The target was an inner-membrane translocator from Halobacteria, possibly a single domain of the full protein.

Target sequence: MTMSGGPLSAPAEQAYSELDEGIAKREILPRINTELIKEHKEHPIGRHSDDLERVLNYFRRQPMEGKYVILETEKFEEFYIGELPGVRGEPPEKLDNPLAGIDEAKDLPYPLKSVEQAEHAVFLRRIKDLQNKFDDS

Starting binder sequence: QFLRIIVTNQEVDAKSPKEMAEDIVDYLKGKDKIKDIYIEKLEEKEDADGNKYYYAYIVVELKK

The two are predicted to dock like this:
């Protein structure tokens, strides 16, 4: 089986999803810890450690459907977390309370006040989603 | 009504902020609720240590 980015049949899509799940469990989740989150908080954009870049690149390569983006409306210094639609050609959806339940985000304002702060908020939301996806009950 | 999507990244991965922004524009381009969508600008910035980072700005004009 290959991990090519070309068109995939339904069985190949399941195999790719299972490989992606393995990567998340073995390589991504173990890299996520308090020190990694602190590094991103202090430097959300720019040069990062190899571990942080590995995690960020994993998030960046995820599918467009439901991908989190930074939205700026017509007001200055108001940044929101948006979500790309599941159907092509519709506008991104501005999220109302995307940081709820994320302990590491408790001191962050919403809307966010800078692009850097918004990047960190998106990062925390992506971590929460990934952890929830693989949470053992 | 207008929205901006801001894409940031450094160039160490397989896809630059420009390429990611182009993919987003292609994904959202349509005739139903979006009147126009385009990359407004690309900014190269530098932190205090001289490391470069990039912002791409996408403008989305919504239909009324």
């Amino acid at each position: 089986m290959t991990m090519s980015g070309g068109p995939l049949s339904a069985p190949a899509e399941q195999a790719y999803s299972e490989l992606d799940e393995g990567i998340a469990k073995r390589e991504i989740l173990p890299r996520i810890n308090t020190e990694l989150i602190k590094e991103h908080k202090e430097h959300p954009i720019g040069r990062h450690s190899d571990d942080l870049e590995r995690v960020l690149n994993y998030f960046r390569r995820q599918p467009m459907e439901g991908k989190y983006v930074i939205l700026e409306t017509e007001k200055f210094e108001e940044f929101y977390i948006g979500e790309l639609p599941g159907v092509r050609g519709e506008p991104p959806e501005k999220l109302d309370n995307p940081l709820a339940g994320i302990d590491e985000a408790k001191d962050l304002p919403y809307p966010l006040k800078s692009v850097e702060q918004a990047e960190h908020a998106v990062f925390l939301r992506r971590i929460k989603d990934l952890q929830n996806k693989f949470d053992d009950s | 009504q207008f929205l901006r999507i801001i894409v940031t990244n450094q160039e160490v991965d397989a896809k630059s902020p420009k390429e990611m922004a182009e993919d987003i524009v292609d994904y959202l381009k349509g005739k139903d609720k979006i009147k126009d969508i385009y990359i407004e600008k690309l900014e190269e910035k530098e932190d205090a240590d001289g490391n470069k980072y990039y912002y791409a700005y996408i403008v989305v004009e919504l239909k009324k």

All structures and outcomes below were computed rather than measured, and real binding may differ.

In trial 1, I6V/Y27F ranked lower than the starting design, which served as the reference. In the binder's first strand, Val6 kept the backbone hydrogen bond to target Ile70 but no longer reached target Phe79. In the binder's helix, Phe27 preserved the packing of Tyr27 but lost its hydrogen bonds to the backbone of target Pro85 and Gly89. Either the smaller strand residue or the missing hydroxyl could have been responsible.

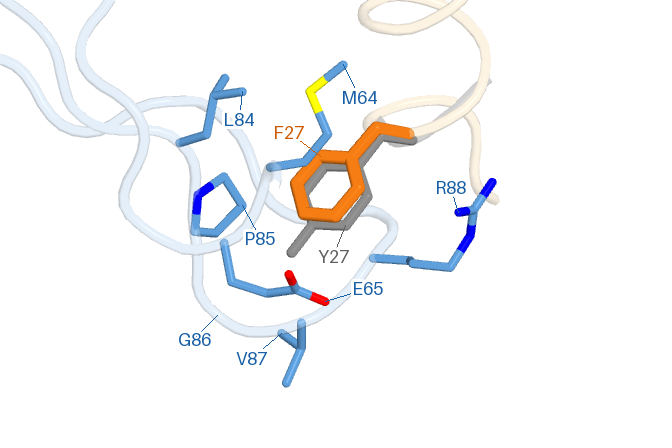
Y27F beside target Met64, Glu65, Leu84, Pro85 and Arg88, with the old side chain in gray, the new one in orange and target residues in blue. These views use one predicted model apiece and draw its polar contacts as dashes; the description keeps to bonds found in a majority of the models.

Trial 2, L3Y/I5T, gave a large predicted loss, and the binder could not be placed reliably. Its Leu3 had only grazed the target, whereas Ile5 had rested on target Val69 and Leu71. A smaller, polar threonine probably suited that hydrophobic patch poorly, although the bulkier Tyr3 may have contributed.

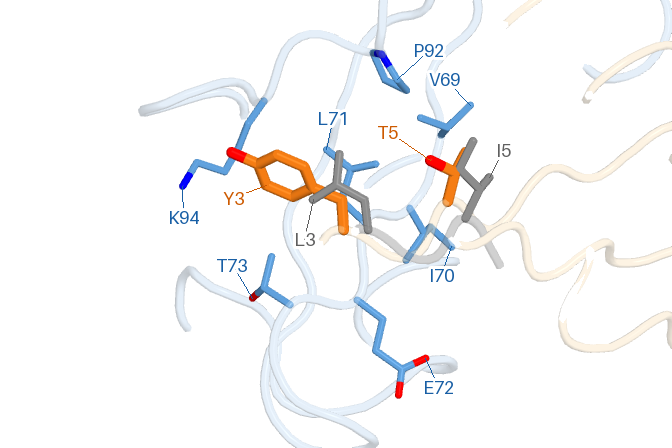
I5T and L3Y near target Val69, Leu71, Glu72, Thr73 and Pro92.

I5K/Y53L scored far below the reference in trial 3, again without a dependable model of the complex. Binder Tyr53, in the third strand, had covered target Ile45 and Gly46. Leucine kept that position hydrophobic, so the likelier cause was the charge of Lys5 against the target's Val69/Leu71 patch.

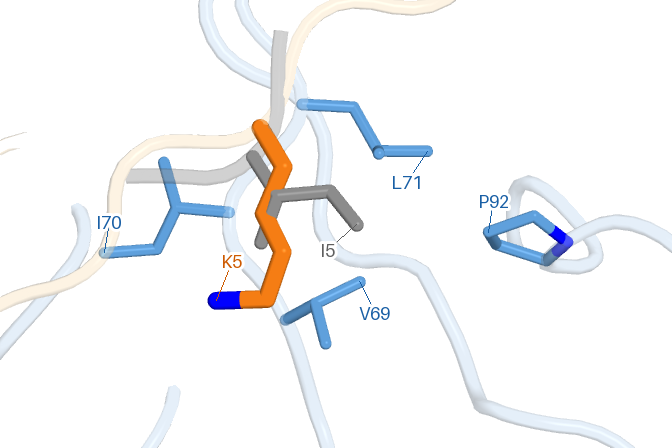
I5K beside target Val69, Ile70, Leu71 and Pro92.

In trial 4, D49N/Y53V came out ahead in the prediction and became the reference. Binder loop residue 49 had no stable contact in either form. Val53 retained target Ile45 but gave up Gly46, and binder Leu3 settled against target Pro92. These contacts did not clearly explain the gain, though valine's preference for strands may have helped.

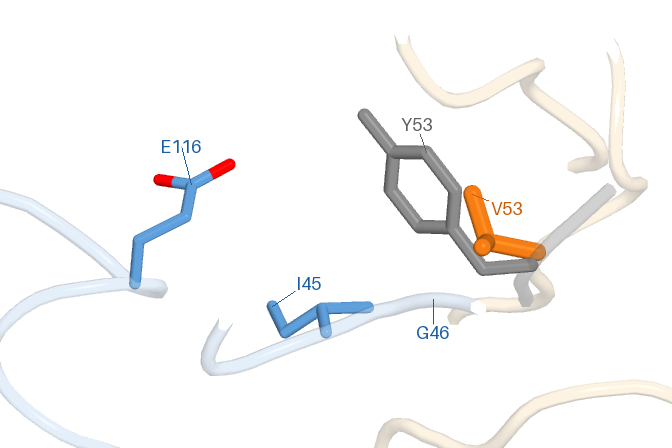
Y53V beside target Ile45, Gly46 and Glu116.

Trial 5, N9H/I34L, ranked level with the reference and was not kept. Of these binder loop residues, His9 lost the hydrogen bond and packing that Asn9 had made with target Arg60. Leu34 extended its contact from target Pro91 to Gly89 and Glu90, so the two effects may have cancelled.

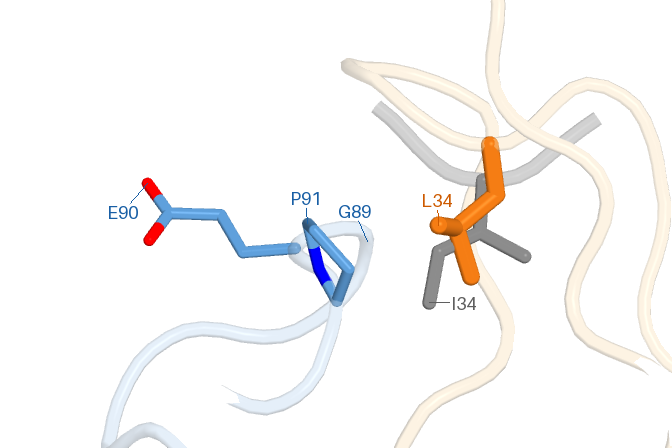
I34L beside target Gly89, Glu90 and Pro91.

N9K/K33H was predicted to weaken binding sharply in trial 6. Binder Lys9 lost contact with target Arg60, while His33, in the loop after the helix, added target Glu90 to its packing on Pro91. His9 had lost the same contact without a net penalty, so the cause may have been a positive charge brought near Arg60, or one removed near Glu90.

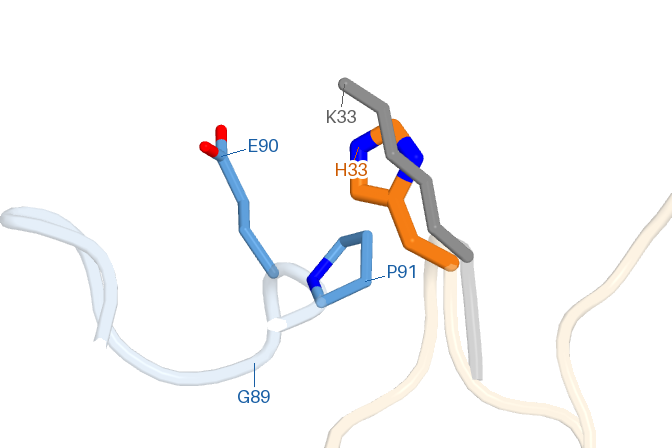
K33H beside target Gly89, Glu90 and Pro91.

In trial 7, T8Y/I34Y ranked much lower and left the binding mode uncertain. Thr8, in the binder's first strand, had fitted against target Ile45 and hydrogen-bonded to Glu119. Tyrosine was plausibly too large there, although an effect of binder Tyr34 near target Pro91 could not be excluded.

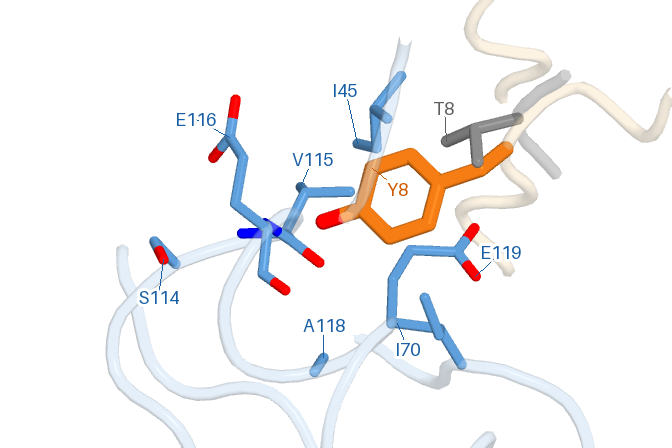
T8Y laid onto the earlier design's pose, near target Ile45, Ile70, Val115 and Glu119.

Trial 8, Q10E/I34F, produced a predicted gain and was carried forward. Binder Gln10 had hydrogen-bonded to target Glu53 and the backbone of Arg47. Glu10 occupied a different site, forming a salt bridge with target Arg60, hydrogen-bonding to His40 and packing against Leu56 and Glu119. An arginine and a histidine are natural partners for a carboxylate. Binder Glu11 also gained a salt bridge to target Arg126, and Phe34 spread from target Pro91 onto Pro92, so the gain may have been shared.

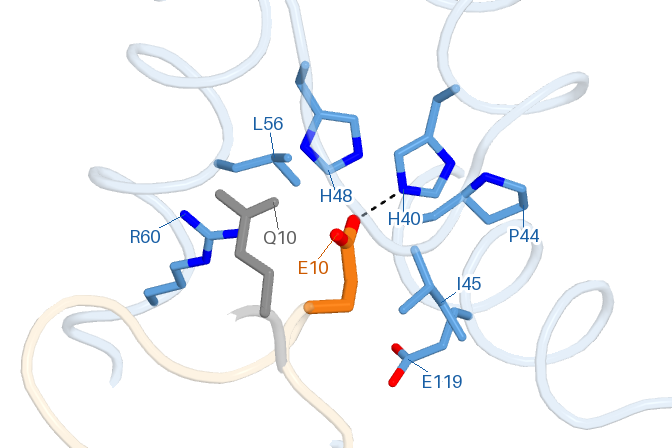
Q10E near target His40, His48, Leu56, Arg60 and Glu119, with the old binder laid onto the new pose.

E11D/G30N scored above the reference in trial 9 and replaced it. The shorter binder Asp11 gave up the Arg126 salt bridge and stopped packing on target Glu119, though it stayed near that like charge. After the helix, binder Asn30 hydrogen-bonded to the backbone of target Gly89, where Gly30 had made no lasting contact. Binder Asp26 paired with target Arg88, and binder Lys33 took over from Lys31 in pairing with target Glu90. A closer fit to this target loop was a plausible source of the gain.

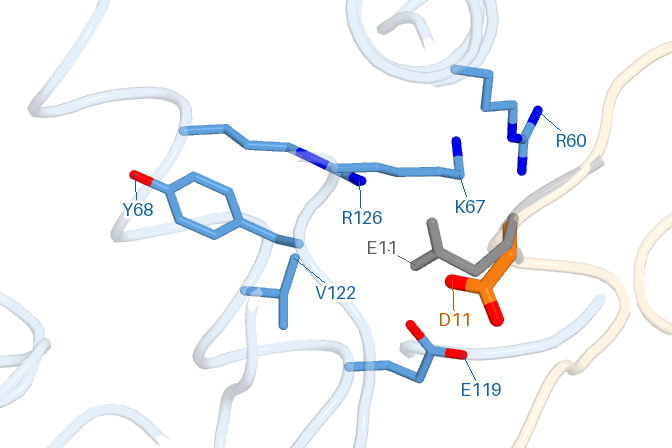
E11D near target Arg60, Glu119, Val122 and Arg126.

In trial 10, V12D/A48Y came out behind in the prediction. Binder Tyr48 packed on target His43, which alanine had hardly reached, and hydrogen-bonded to the backbone of Arg47. However, binder Asp12 lost the backbone hydrogen bond from Val12 to target Arg60, and Glu10 left target His40 and Glu119. Disturbing that loop apparently cost more than the new contacts supplied.

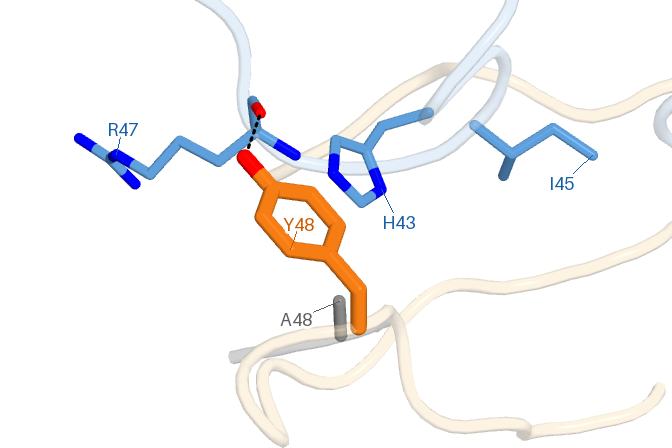
A48Y beside target His43, Ile45 and Arg47.

Trial 11, F2Y/K33S, ranked lower. At the start of the binder's first strand, Tyr2 still packed on target Glu74 but lacked the backbone hydrogen bond made by Phe2. Binder Ser33 traded the salt bridge with target Glu90 for a hydrogen bond to the Gly89 backbone, possibly a poor exchange.

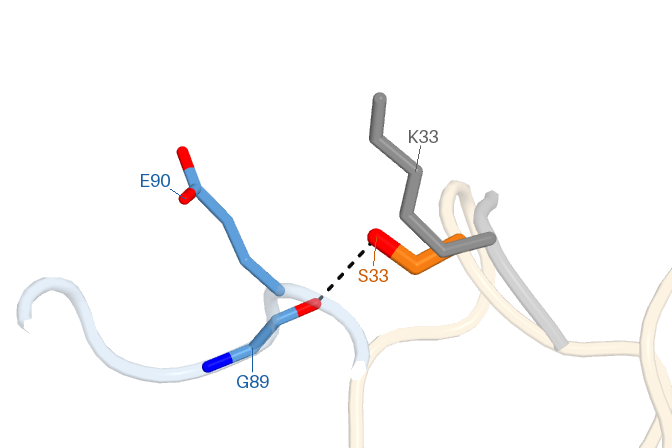
K33S beside target Gly89 and Glu90.

A large predicted loss followed E10K/D13G in trial 12. Binder Lys10 abandoned target Arg60 and His40 and paired with Glu53, as might be expected from the charge reversal. Binder Gly13 lost the packing of Asp13 on target Asn57, and Val12 no longer hydrogen-bonded to target Arg60.

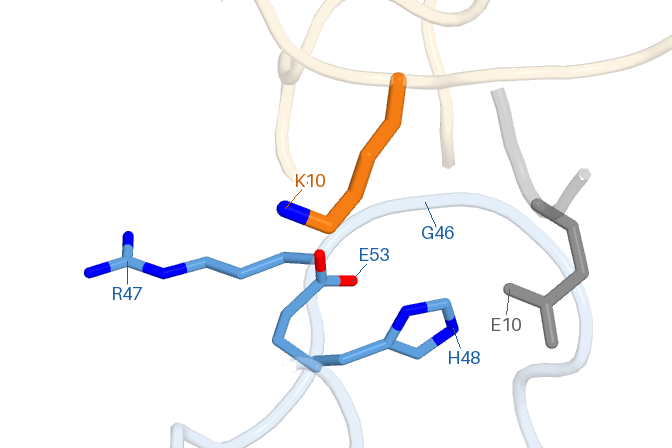
E10K near target Gly46, Arg47, His48 and Glu53, with the old binder laid onto the new pose.

In trial 13, E10V/Y27F scored far below the reference. Binder Val10 touched only target Gly46 and had no polar group to replace the bonds of Glu10 with His40, His48 and Arg60. Binder Phe27 remained well packed but again lacked the hydrogen bond to target Pro85. The more extensive loss of contacts at position 10 suggested that it was the main cause.

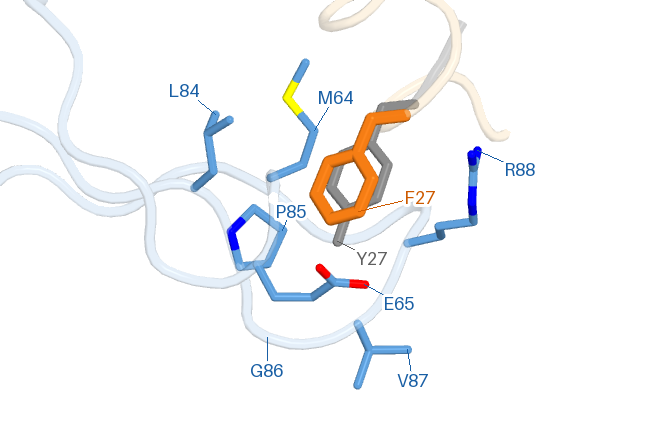
Y27F beside target Met64, Glu65, Leu84, Pro85 and Arg88.

Y27A/K29S was predicted to weaken binding in trial 14. Binder Ala27 only brushed target Met64 and Arg88, losing the ring's packing and the hydrogen bond to Pro85, and binder Asp26 lost its salt bridge with Arg88. Binder Ser29 made a backbone hydrogen bond to Arg88 that Lys29 had lacked, but this apparently did not compensate.

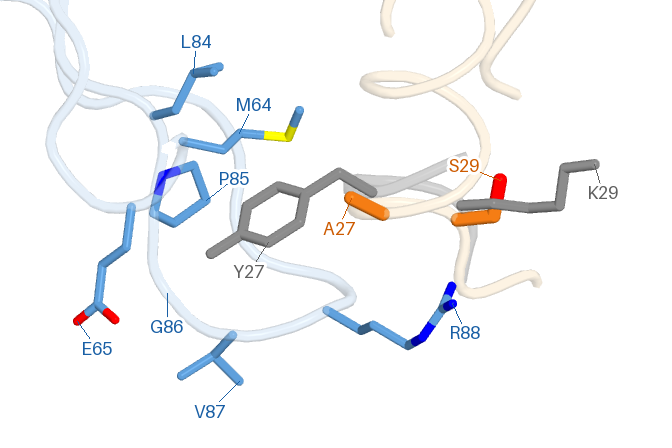
Y27A and K29S near target Met64, Leu84, Pro85 and Arg88.

Trial 15, F2Y/L3F, left the prediction essentially unchanged and was not adopted. Binder Tyr2 again lost the backbone hydrogen bond to target Glu74, while Phe3 packed on target Leu71 and Pro92 where Leu3 had made little contact. The added packing may have offset a cost at position 2, or neither mutation mattered much.

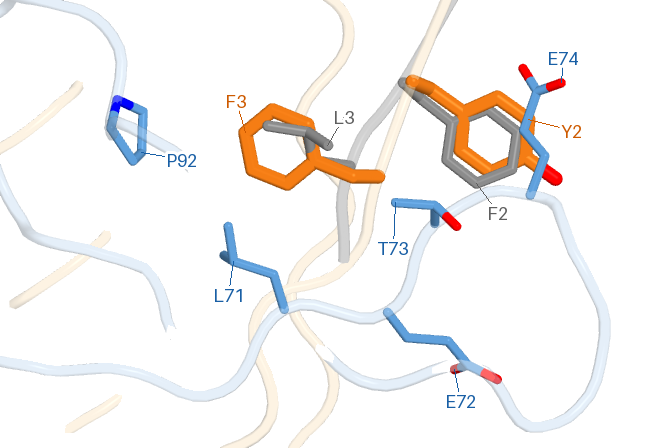
L3F and F2Y beside target Leu71, Glu72, Glu74 and Pro92.

In trial 16, L28R/Y55L ranked far lower, with no trustworthy placement of the binder. Its helix residue Leu28 had lain on target Leu84 and Pro85, a nonpolar surface probably ill suited to arginine. Tyr55, in its third strand, had packed on target Ile45 and Val115 and hydrogen-bonded to Glu116, a bond that leucine could not supply.

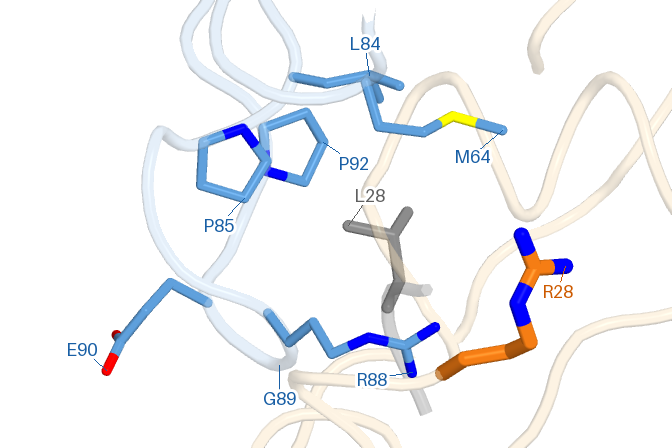
L28R laid onto the earlier design's pose, near target Met64, Leu84, Pro85 and Arg88.

F2W/I24E fell well behind in the prediction in trial 17, and the model of the complex was again unreliable. Binder Ile24 had packed from the helix onto target Met64 and Leu84, where burying a carboxylate would probably be costly. Binder Trp2 also added bulk near target Glu74, with unknown effect.

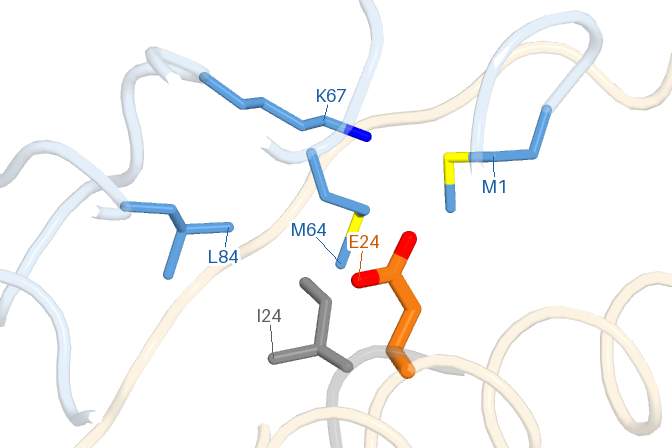
I24E near target Met64, Lys67 and Leu84.

Trial 18, F34L/Y55F, gave a predicted loss. Binder Leu34 scarcely reached target Pro91, whereas Phe34 had covered Glu90 and Pro91. Binder Phe55 kept its packing on target Ile45 and Val115 but, lacking a hydroxyl, lost the hydrogen bond to Glu116. Both changes could have contributed.

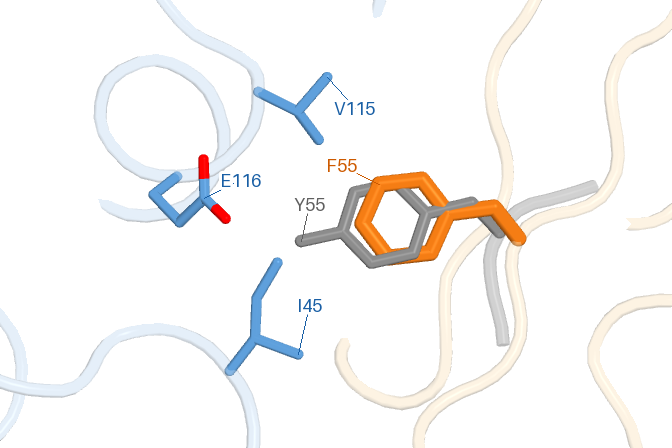
Y55F beside target Ile45, Val115 and Glu116.

In trial 19, E10S/K33R scored below the reference. Binder Ser10, like valine before it, touched only target Gly46, and Val12 lost its hydrogen bond to target Arg60. Despite keeping the positive charge, binder Arg33 packed on target Pro91 instead of pairing with Glu90. A new salt bridge between binder Asp11 and target Arg47 apparently did not make up for these losses.

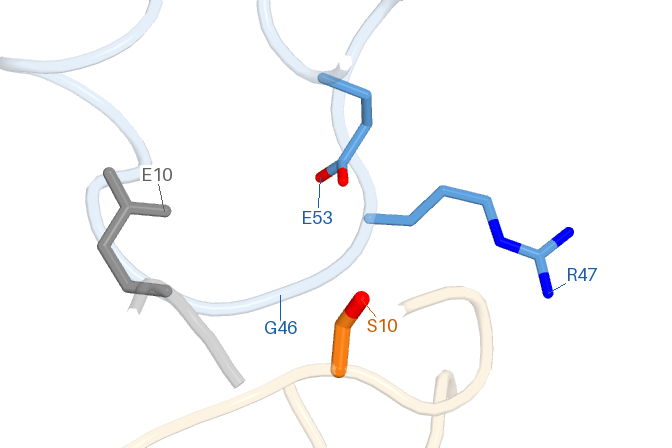
E10S near target Gly46, Arg47 and Glu53, with the old binder laid onto the new pose.

The best design was that of trial 9, which carried Q10E/E11D/G30N/I34F/D49N/Y53V. It ranked far above the starting design, and its interface was predicted with confidence.

Final binder sequence: QFLRIIVTNEDVDAKSPKEMAEDIVDYLKNKDKFKDIYIEKLEEKEDANGNKVYYAYIVVELKK

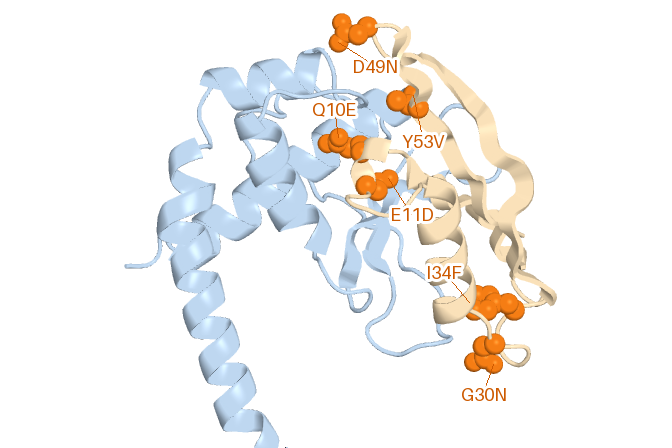
The whole final complex, with the target in pale blue, the binder in pale orange and side chains that differ from the start as orange spheres.

Because mutations were always made in pairs, preferences at single positions remained inferences. The predictions favored a binder strand paired through its backbone with target Ile70, Glu72 and Glu74. Along it, they favored isoleucines at 5 and 6 against target Val69, Leu71 and Phe79, and a small polar Thr8 beside target Glu119. In the following loop, they favored a glutamate at 10 reaching target Arg60, His40 and His48.

On the binder's helix, the predictions favored hydrophobic Ile24 and Leu28 against target Met64, Leu84 and Pro85, with Tyr27 providing both a ring and a hydroxyl. Binder Asn30, Lys33 and Phe34 suited the target loop from Gly89 to Pro91. In the third strand, valine sufficed at 53 against target Ile45, while Tyr55 combined packing with a hydrogen bond to target Glu116. The changes to avoid, according to the predictions, were polar or charged side chains at binder positions 5, 24 and 28, bulk at 8, lysine at 9, loss of the acid at 10, replacement of Lys33, and removal of the hydroxyl at 27 or 55.